Designing a nanobody against a HigA family antidote protein

The target was a bacterial HigA family protein, the antidote of a toxin–antitoxin addiction module. Its site combined helical surfaces with adjoining loops, offering nonpolar side chains, charged groups and exposed backbone.

Target sequence: MSKSSIITSDETAPDLLSPLTPGELLKEEFLVPMGISQYRLAKETGIPAQRIGQIILGRRRVTADTDLRLCRYFGLTDGYWLRAQMAFDLEAEKRRIEPELDKIVPVQKAIAL

Starting nanobody: QVQLVESGGGSVQAGGSLRLSCAASGRNLRYYLVAWFRQAPGKERENVAVINWLDGSIYYAESVKGRFTISRDNAKNTVYLQMNSLKPEDTAVYYCAALLGDTPRRTEPSAYDYWGQGTQVTVSS

The two are predicted to dock like this:
Amino acid sequence: MSKSSIITSDETAPDLLSPLTPGELLKEEFLVPMGISQYRLAKETGIPAQRIGQIILGRRRVTADTDLRLCRYFGLTDGYWLRAQMAFDLEAEKRRIEPELDKIVPVQKAIAL
Amino acid sequence: QVQLVESGGGSVQAGGSLRLSCAASGRNLRYYLVAWFRQAPGKERENVAVINWLDGSIYYAESVKGRFTISRDNAKNTVYLQMNSLKPEDTAVYYCAALLGDTPRRTEPSAYDYWGQGTQVTVSS
């Protein structure tokens, strides 16, 4: 029986092993521990504060523009936030549609000679 | 805040194998760069291996390449170092280290914010 507080979109019931949305990752692992407000982040990255808020709440996806700005600000390799988003999306969707995926038969490949 | 606990050290004859574990609590290591370092008596701490947990990319020091394998277990929030074909020069205290995010300085001890207490590996000839 699995439970994920992320699906219910509520703040901070820590389930250490559940993946975080990019917004949860930003807030819980970067902003809160570093003492950086969402307002300061918006000012120093040029990302609109409303967009940051919506990303943190899980209501808006990270774009390449936002990824690049956050990576520059935190000294990360380009794509860090997009990779975190992909990891969350794949894990969540796989859990949801596994039975349908089990019905898909891989394409047969010709034997190379 | 991340707490790291290493285990699996011990004594082994040259040519033998050991597997070290680094169990983490407090934070999910999925978003961290995780590394093994080692320090022999009288020597500087040196990088052994690094895994970027998020994208799975791996680095090995030349001295261990082909003999050691770093891996991870997301369900256990644990990183492993499988050490095969051990040599006396592998004798050291082995440390697990972690950094939120990543860094071009991933082989430098000073880049990492969290450290375990270390586990002794002794390889006798």

Residues are numbered sequentially along each chain, without an antibody scheme. All structures and binding effects described here were predicted, and none was measured. Each step mutated the incumbent, the best design so far, and was compared with it.

Step 1 changed the binder's Asn28 to Thr in CDR1 and Leu100 to Ile in CDR3. Asn28 had rested on target Leu16 and hydrogen-bonded to its backbone, while Leu100 lay against target Glu29 and Phe30. Predicted affinity increased, and both mutations entered the incumbent. Thr28 made a backbone-to-backbone hydrogen bond with Leu16 and touched target Leu17, while Ile100 kept leucine's partners. Binder Arg27, Tyr31 and Tyr32 gained packing too, suggesting a better-seated CDR1, though neither mutation could be credited alone.

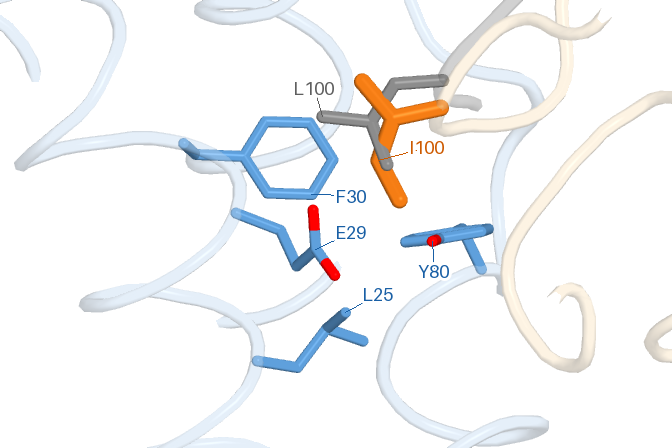
Leu100 to Ile near target Leu25, Glu29, Phe30 and Tyr80, with the old side chain gray, the new one orange and target residues blue. The close-ups each come from a single predicted structure, whose polar contacts are dashed; the text counts only contacts that most of the models share.

Step 2 changed Pro104 to Ser, at a CDR3 position without lasting target contact. The variant scored below the incumbent. Serine found no steady partner either, yet binder Arg27 and Thr28 lost contacts with target Leu16 and Leu17. Proline may have helped shape the loop, but local contacts did not explain the result.

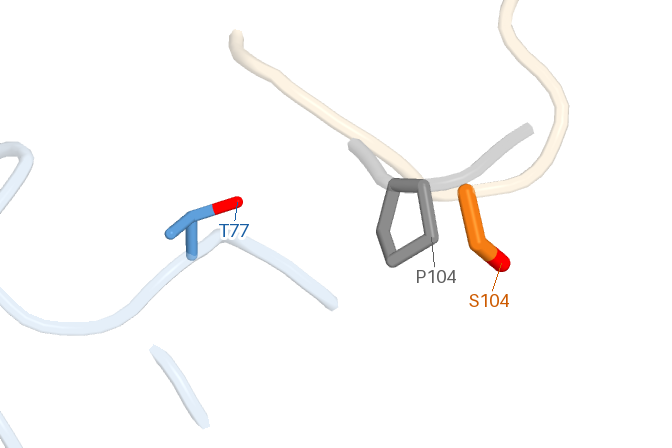
Pro104 to Ser, with target Thr77.

Step 3 combined Tyr31 to Glu with Ile100 back to Leu. Tyr31 had nestled against target Leu20, Leu25 and Ala84, hydrogen-bonding to Leu20's backbone and, through its own backbone, to Tyr80. Ile100 had touched target Glu29 and Phe30. The pair was computed to be strongly unfavorable, and no reliable complex emerged. A carboxylate would probably suit those nonpolar surroundings poorly, although the mutations were not separated.

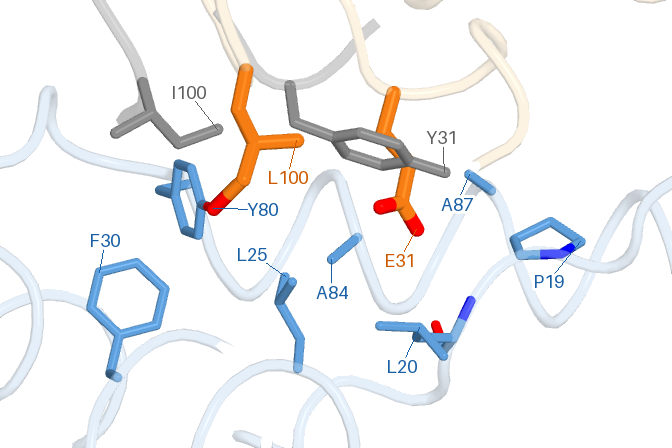
Tyr31 to Glu and Ile100 to Leu, with target Leu20, Leu25, Phe30 and Tyr80.

In step 4, Arg30 went to Thr and Gly101 to Ser. Arg30 had lain on target Pro19, hydrogen-bonded to Leu17's backbone and formed a salt bridge with Glu91. Gly101 had grazed target Phe30, Leu76 and Tyr80. Predicted affinity decreased sharply. Thr30 only brushed target Ala87, and Ser101 Leu76. Short, neutral threonine could not replace the salt bridge, which may account for part of the loss.

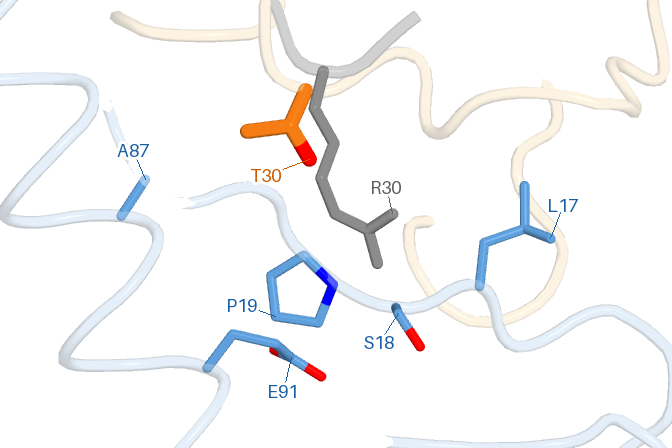
Arg30 to Thr, with target Leu17, Pro19, Ala87 and Glu91.

Step 5 changed Tyr32 to Phe, removing the hydroxyl from a residue that touched and hydrogen-bonded to target Glu29. This design was inferior by the score. Phe32 scarcely reached Glu29, the binder shifted, and contacts with target Leu16 and Leu17 disappeared. The hydroxyl probably helped hold CDR1 in position.

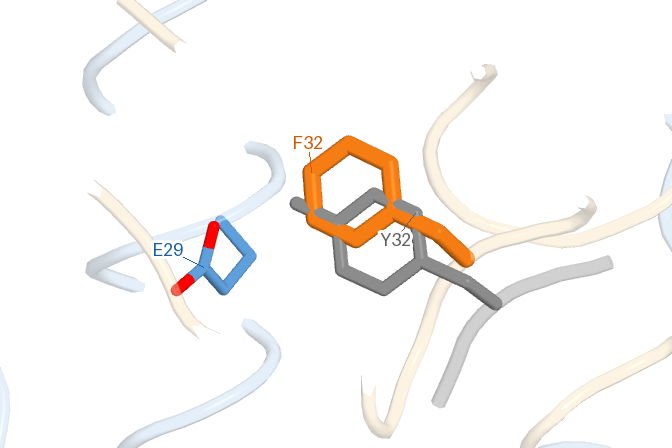
Tyr32 to Phe, with target Glu29.

Step 6 paired Thr28 to Tyr with Pro104 to Gln. Thr28 had engaged target Leu16 and Leu17, whereas Pro104 had no regular partner. The result scored far below the incumbent. The binder docked differently, with Tyr28 against target Leu20, Glu28 and Glu29 and hydrogen-bonded to Glu28; Gln104 remained unengaged. The ring may have been too bulky for the original arrangement, but losing proline had already been costly alone.

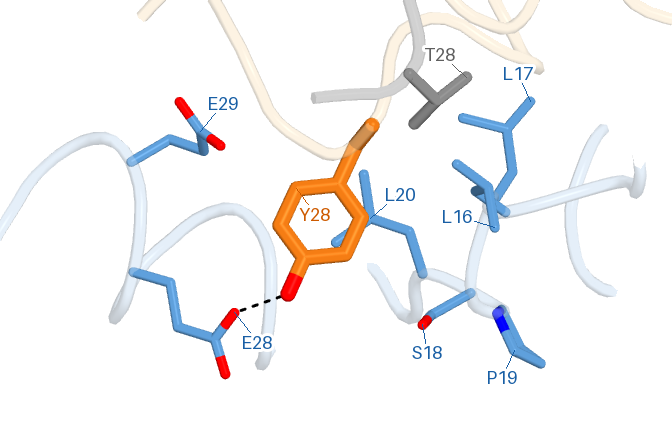
Thr28 to Tyr, with target Leu16, Leu17, Leu20, Glu28 and Glu29.

Step 7 made Tyr31 to Phe and Asp102 to Glu. Tyr31 had hydrogen-bonded to target Leu20's backbone amid nonpolar contacts. Asp102 had touched and hydrogen-bonded to target Thr77 and formed a salt bridge with Arg83. These conservative mutations were computed to be highly unfavorable. Phe31 kept the packing but lost the bond to Leu20, while Glu102 retained both partners and reached target Tyr80. Contacts with target Leu16 and Leu17 vanished. Either the missing hydroxyl or the longer acid could have disturbed the fit.

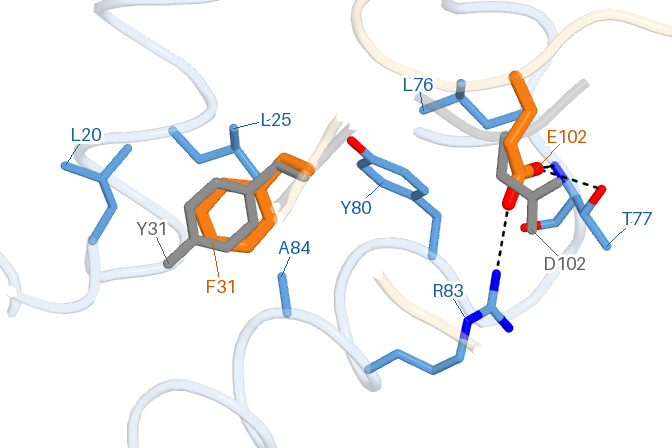
Tyr31 to Phe and Asp102 to Glu, with target Leu20, Thr77, Tyr80 and Arg83.

Step 8 joined Tyr32 to Phe with Asp102 to Gly, altering the binder's polar links to target Glu29 and to Thr77 and Arg83, respectively. Predicted affinity decreased greatly, and the binder's placement became uncertain. Phe32 alone had cost less, so removing the aspartate probably added to the damage.

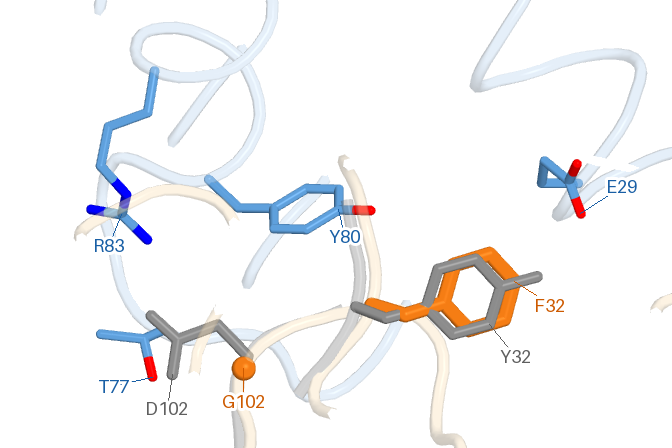
Tyr32 to Phe and Asp102 to Gly, with target Glu29, Thr77, Tyr80 and Arg83.

Step 9 changed Arg106 to Pro, at a CDR3 position lacking persistent target contact. The variant was superior by the score and became the incumbent. Pro106 had no steady partner either, so contacts offered no explanation. Proline restricts backbone motion and may have stabilized a useful loop shape.

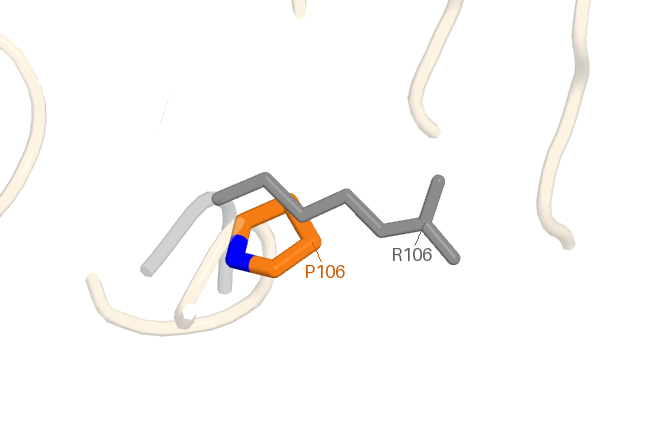
Arg106 to Pro, with no target residue close enough to be drawn.

Step 10 changed Arg27 to Lys. The arginine had touched target Leu16 and Glu29, forming a salt bridge with the latter. Lysine scored below it. The salt bridge survived, but the Leu16 contact went, as did hydrogen bonds from binder Thr28 and Arg30 to the target backbone. Arginine's broad, flat end apparently supplied more than charge.

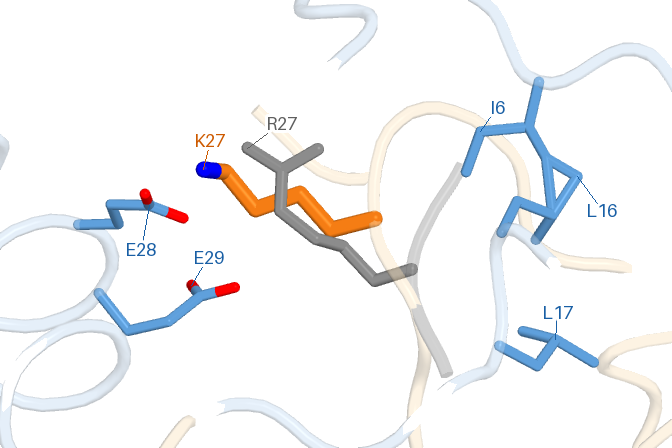
Arg27 to Lys, with target Leu16, Leu17, Glu28 and Glu29.

Step 11 introduced Asp55 to Tyr in CDR2 and Gly101 to Leu. Asp55 had only skimmed target Arg83, and Gly101 target Leu76 and Tyr80. The combination was far inferior by the score and yielded no dependable binding geometry. Either larger side chain might have crowded the interface.

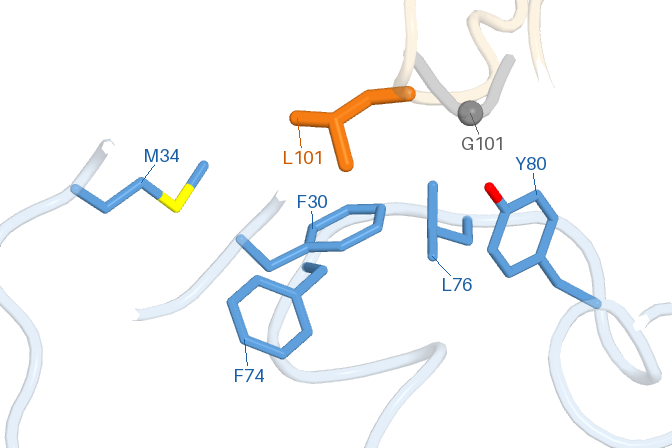
Gly101 to Leu near target Phe30, Leu76 and Tyr80, with the variant overlaid on the earlier pose.

In step 12, Arg30 became Lys and Gly101 became Tyr. Arg30 had engaged target Leu17, Pro19 and Glu91, while Gly101 lightly touched Leu76 and Tyr80. Predicted affinity decreased steeply, leaving no trustworthy pose. Every replacement of Gly101 had fared badly, suggesting limited room, but each came with another mutation.

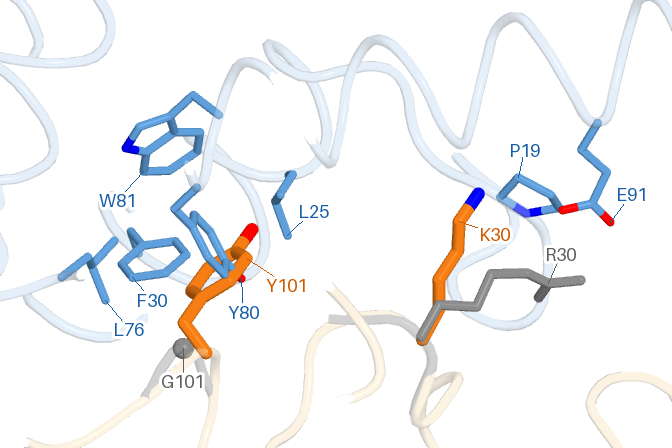
Arg30 to Lys and Gly101 to Tyr near target Pro19, Leu76, Tyr80 and Glu91, overlaid on the earlier pose.

Step 13 changed Leu54 to Tyr in CDR2, where leucine had rested against target Tyr80, Arg83 and Ala84. The mutation was computed to be very unfavorable, and the complex could not be modelled with confidence. This helical surface seemed to suit a compact aliphatic group better than a long, rigid ring.

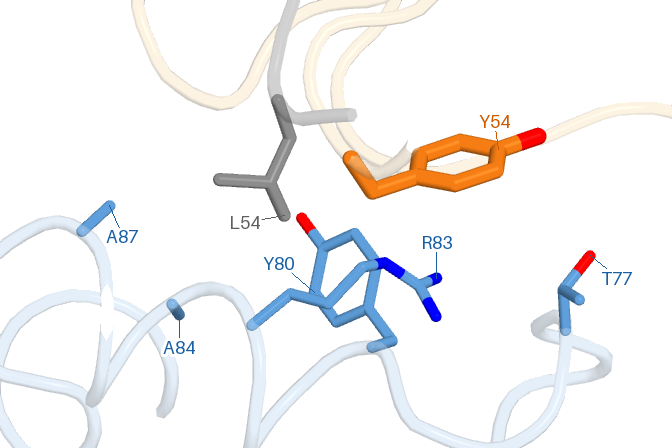
Leu54 to Tyr, with target Tyr80, Arg83 and Ala84.

Step 14 changed Ile100, which lay against target Glu29 and Phe30, to Trp. The design scored far below the incumbent and had no well-defined pose. The indole was probably too large for the space.

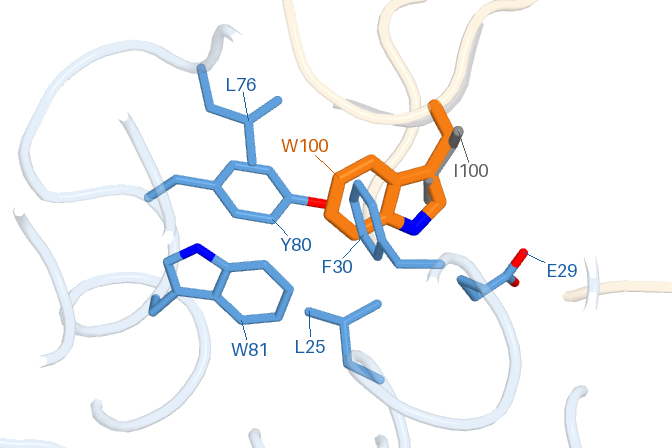
Ile100 to Trp near target Leu25, Glu29, Phe30 and Tyr80, overlaid on the earlier pose.

Step 15 changed Ile100 to Phe, beside the same target residues. Predicted affinity decreased markedly, again without a credible complex. Since leucine and isoleucine had both been accommodated, size and shape likely mattered beyond hydrophobicity.

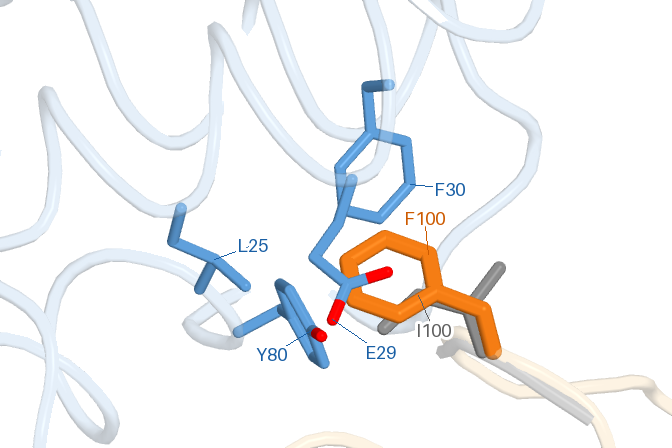
Ile100 to Phe near target Leu25, Glu29, Phe30 and Tyr80, overlaid on the earlier pose.

Step 16 combined Tyr31 to Ala with Leu54 to Trp. Tyr31 had contacted target Leu20, Leu25, Tyr80 and Ala84, and Leu54 had touched Tyr80, Arg83 and Ala84. The variant was much inferior by the score. In a shifted pose, Ala31 met target Glu29, while Trp54 kept Tyr80 and Ala84 but lost Arg83. Removing bulk in one place and adding it in another plausibly displaced the binder.

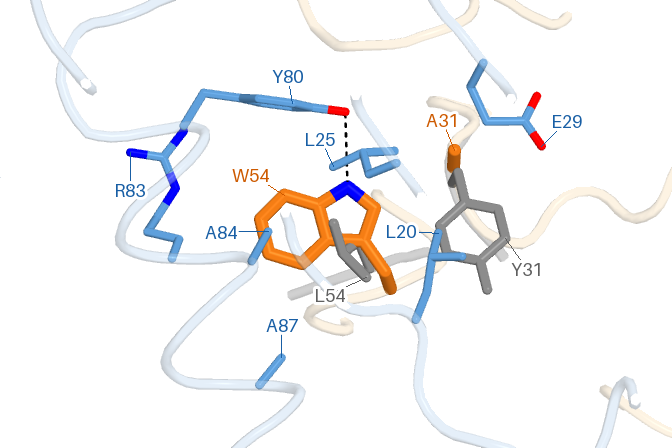
Tyr31 to Ala and Leu54 to Trp near target Leu20, Glu29, Tyr80 and Ala84, with the old binder overlaid on the new pose.

The best design came from step 9 and carried Asn28 to Thr, Leu100 to Ile and Arg106 to Pro. It scored far above the start, with a confidently predicted interface.

Final nanobody: QVQLVESGGGSVQAGGSLRLSCAASGRTLRYYLVAWFRQAPGKERENVAVINWLDGSIYYAESVKGRFTISRDNAKNTVYLQMNSLKPEDTAVYYCAALIGDTPRPTEPSAYDYWGQGTQVTVSS

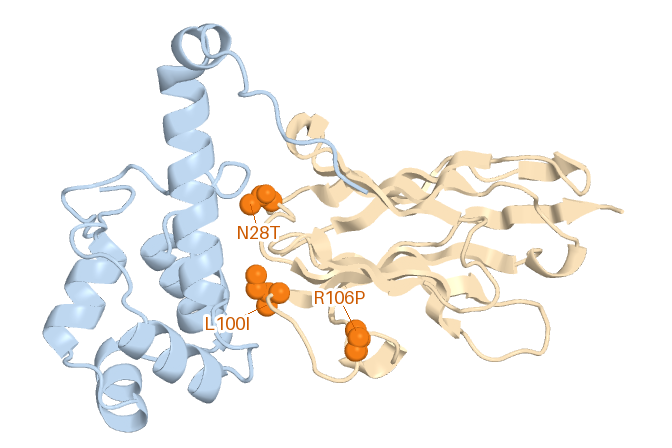
The final complex, with the target pale blue, the binder pale orange and side chains differing from the start as orange spheres.

The predictions favored a binder whose CDR1 carried much of the interface: Arg27 against target Leu16 and Glu29, a small Thr28 along Leu16 and Leu17, and Arg30 reaching Glu91. They also favored tyrosines at binder positions 31 and 32, with hydroxyls available to the target's Leu20 backbone and Glu29. Elsewhere, the preferred residues were aliphatic Leu54 against target Tyr80, Arg83 and Ala84, aliphatic Ile100 against Glu29 and Phe30, and Asp102 hydrogen-bonded to Thr77, with prolines at binder positions 104 and 106.

The predictions argued against aromatic rings at binder positions 54 and 100, lysine at 27, and removing the hydroxyl at 32. Enlarging Thr28 or Gly101, or replacing Arg30, Tyr31 or Asp102, also looked unfavorable, although that evidence came only from paired mutations.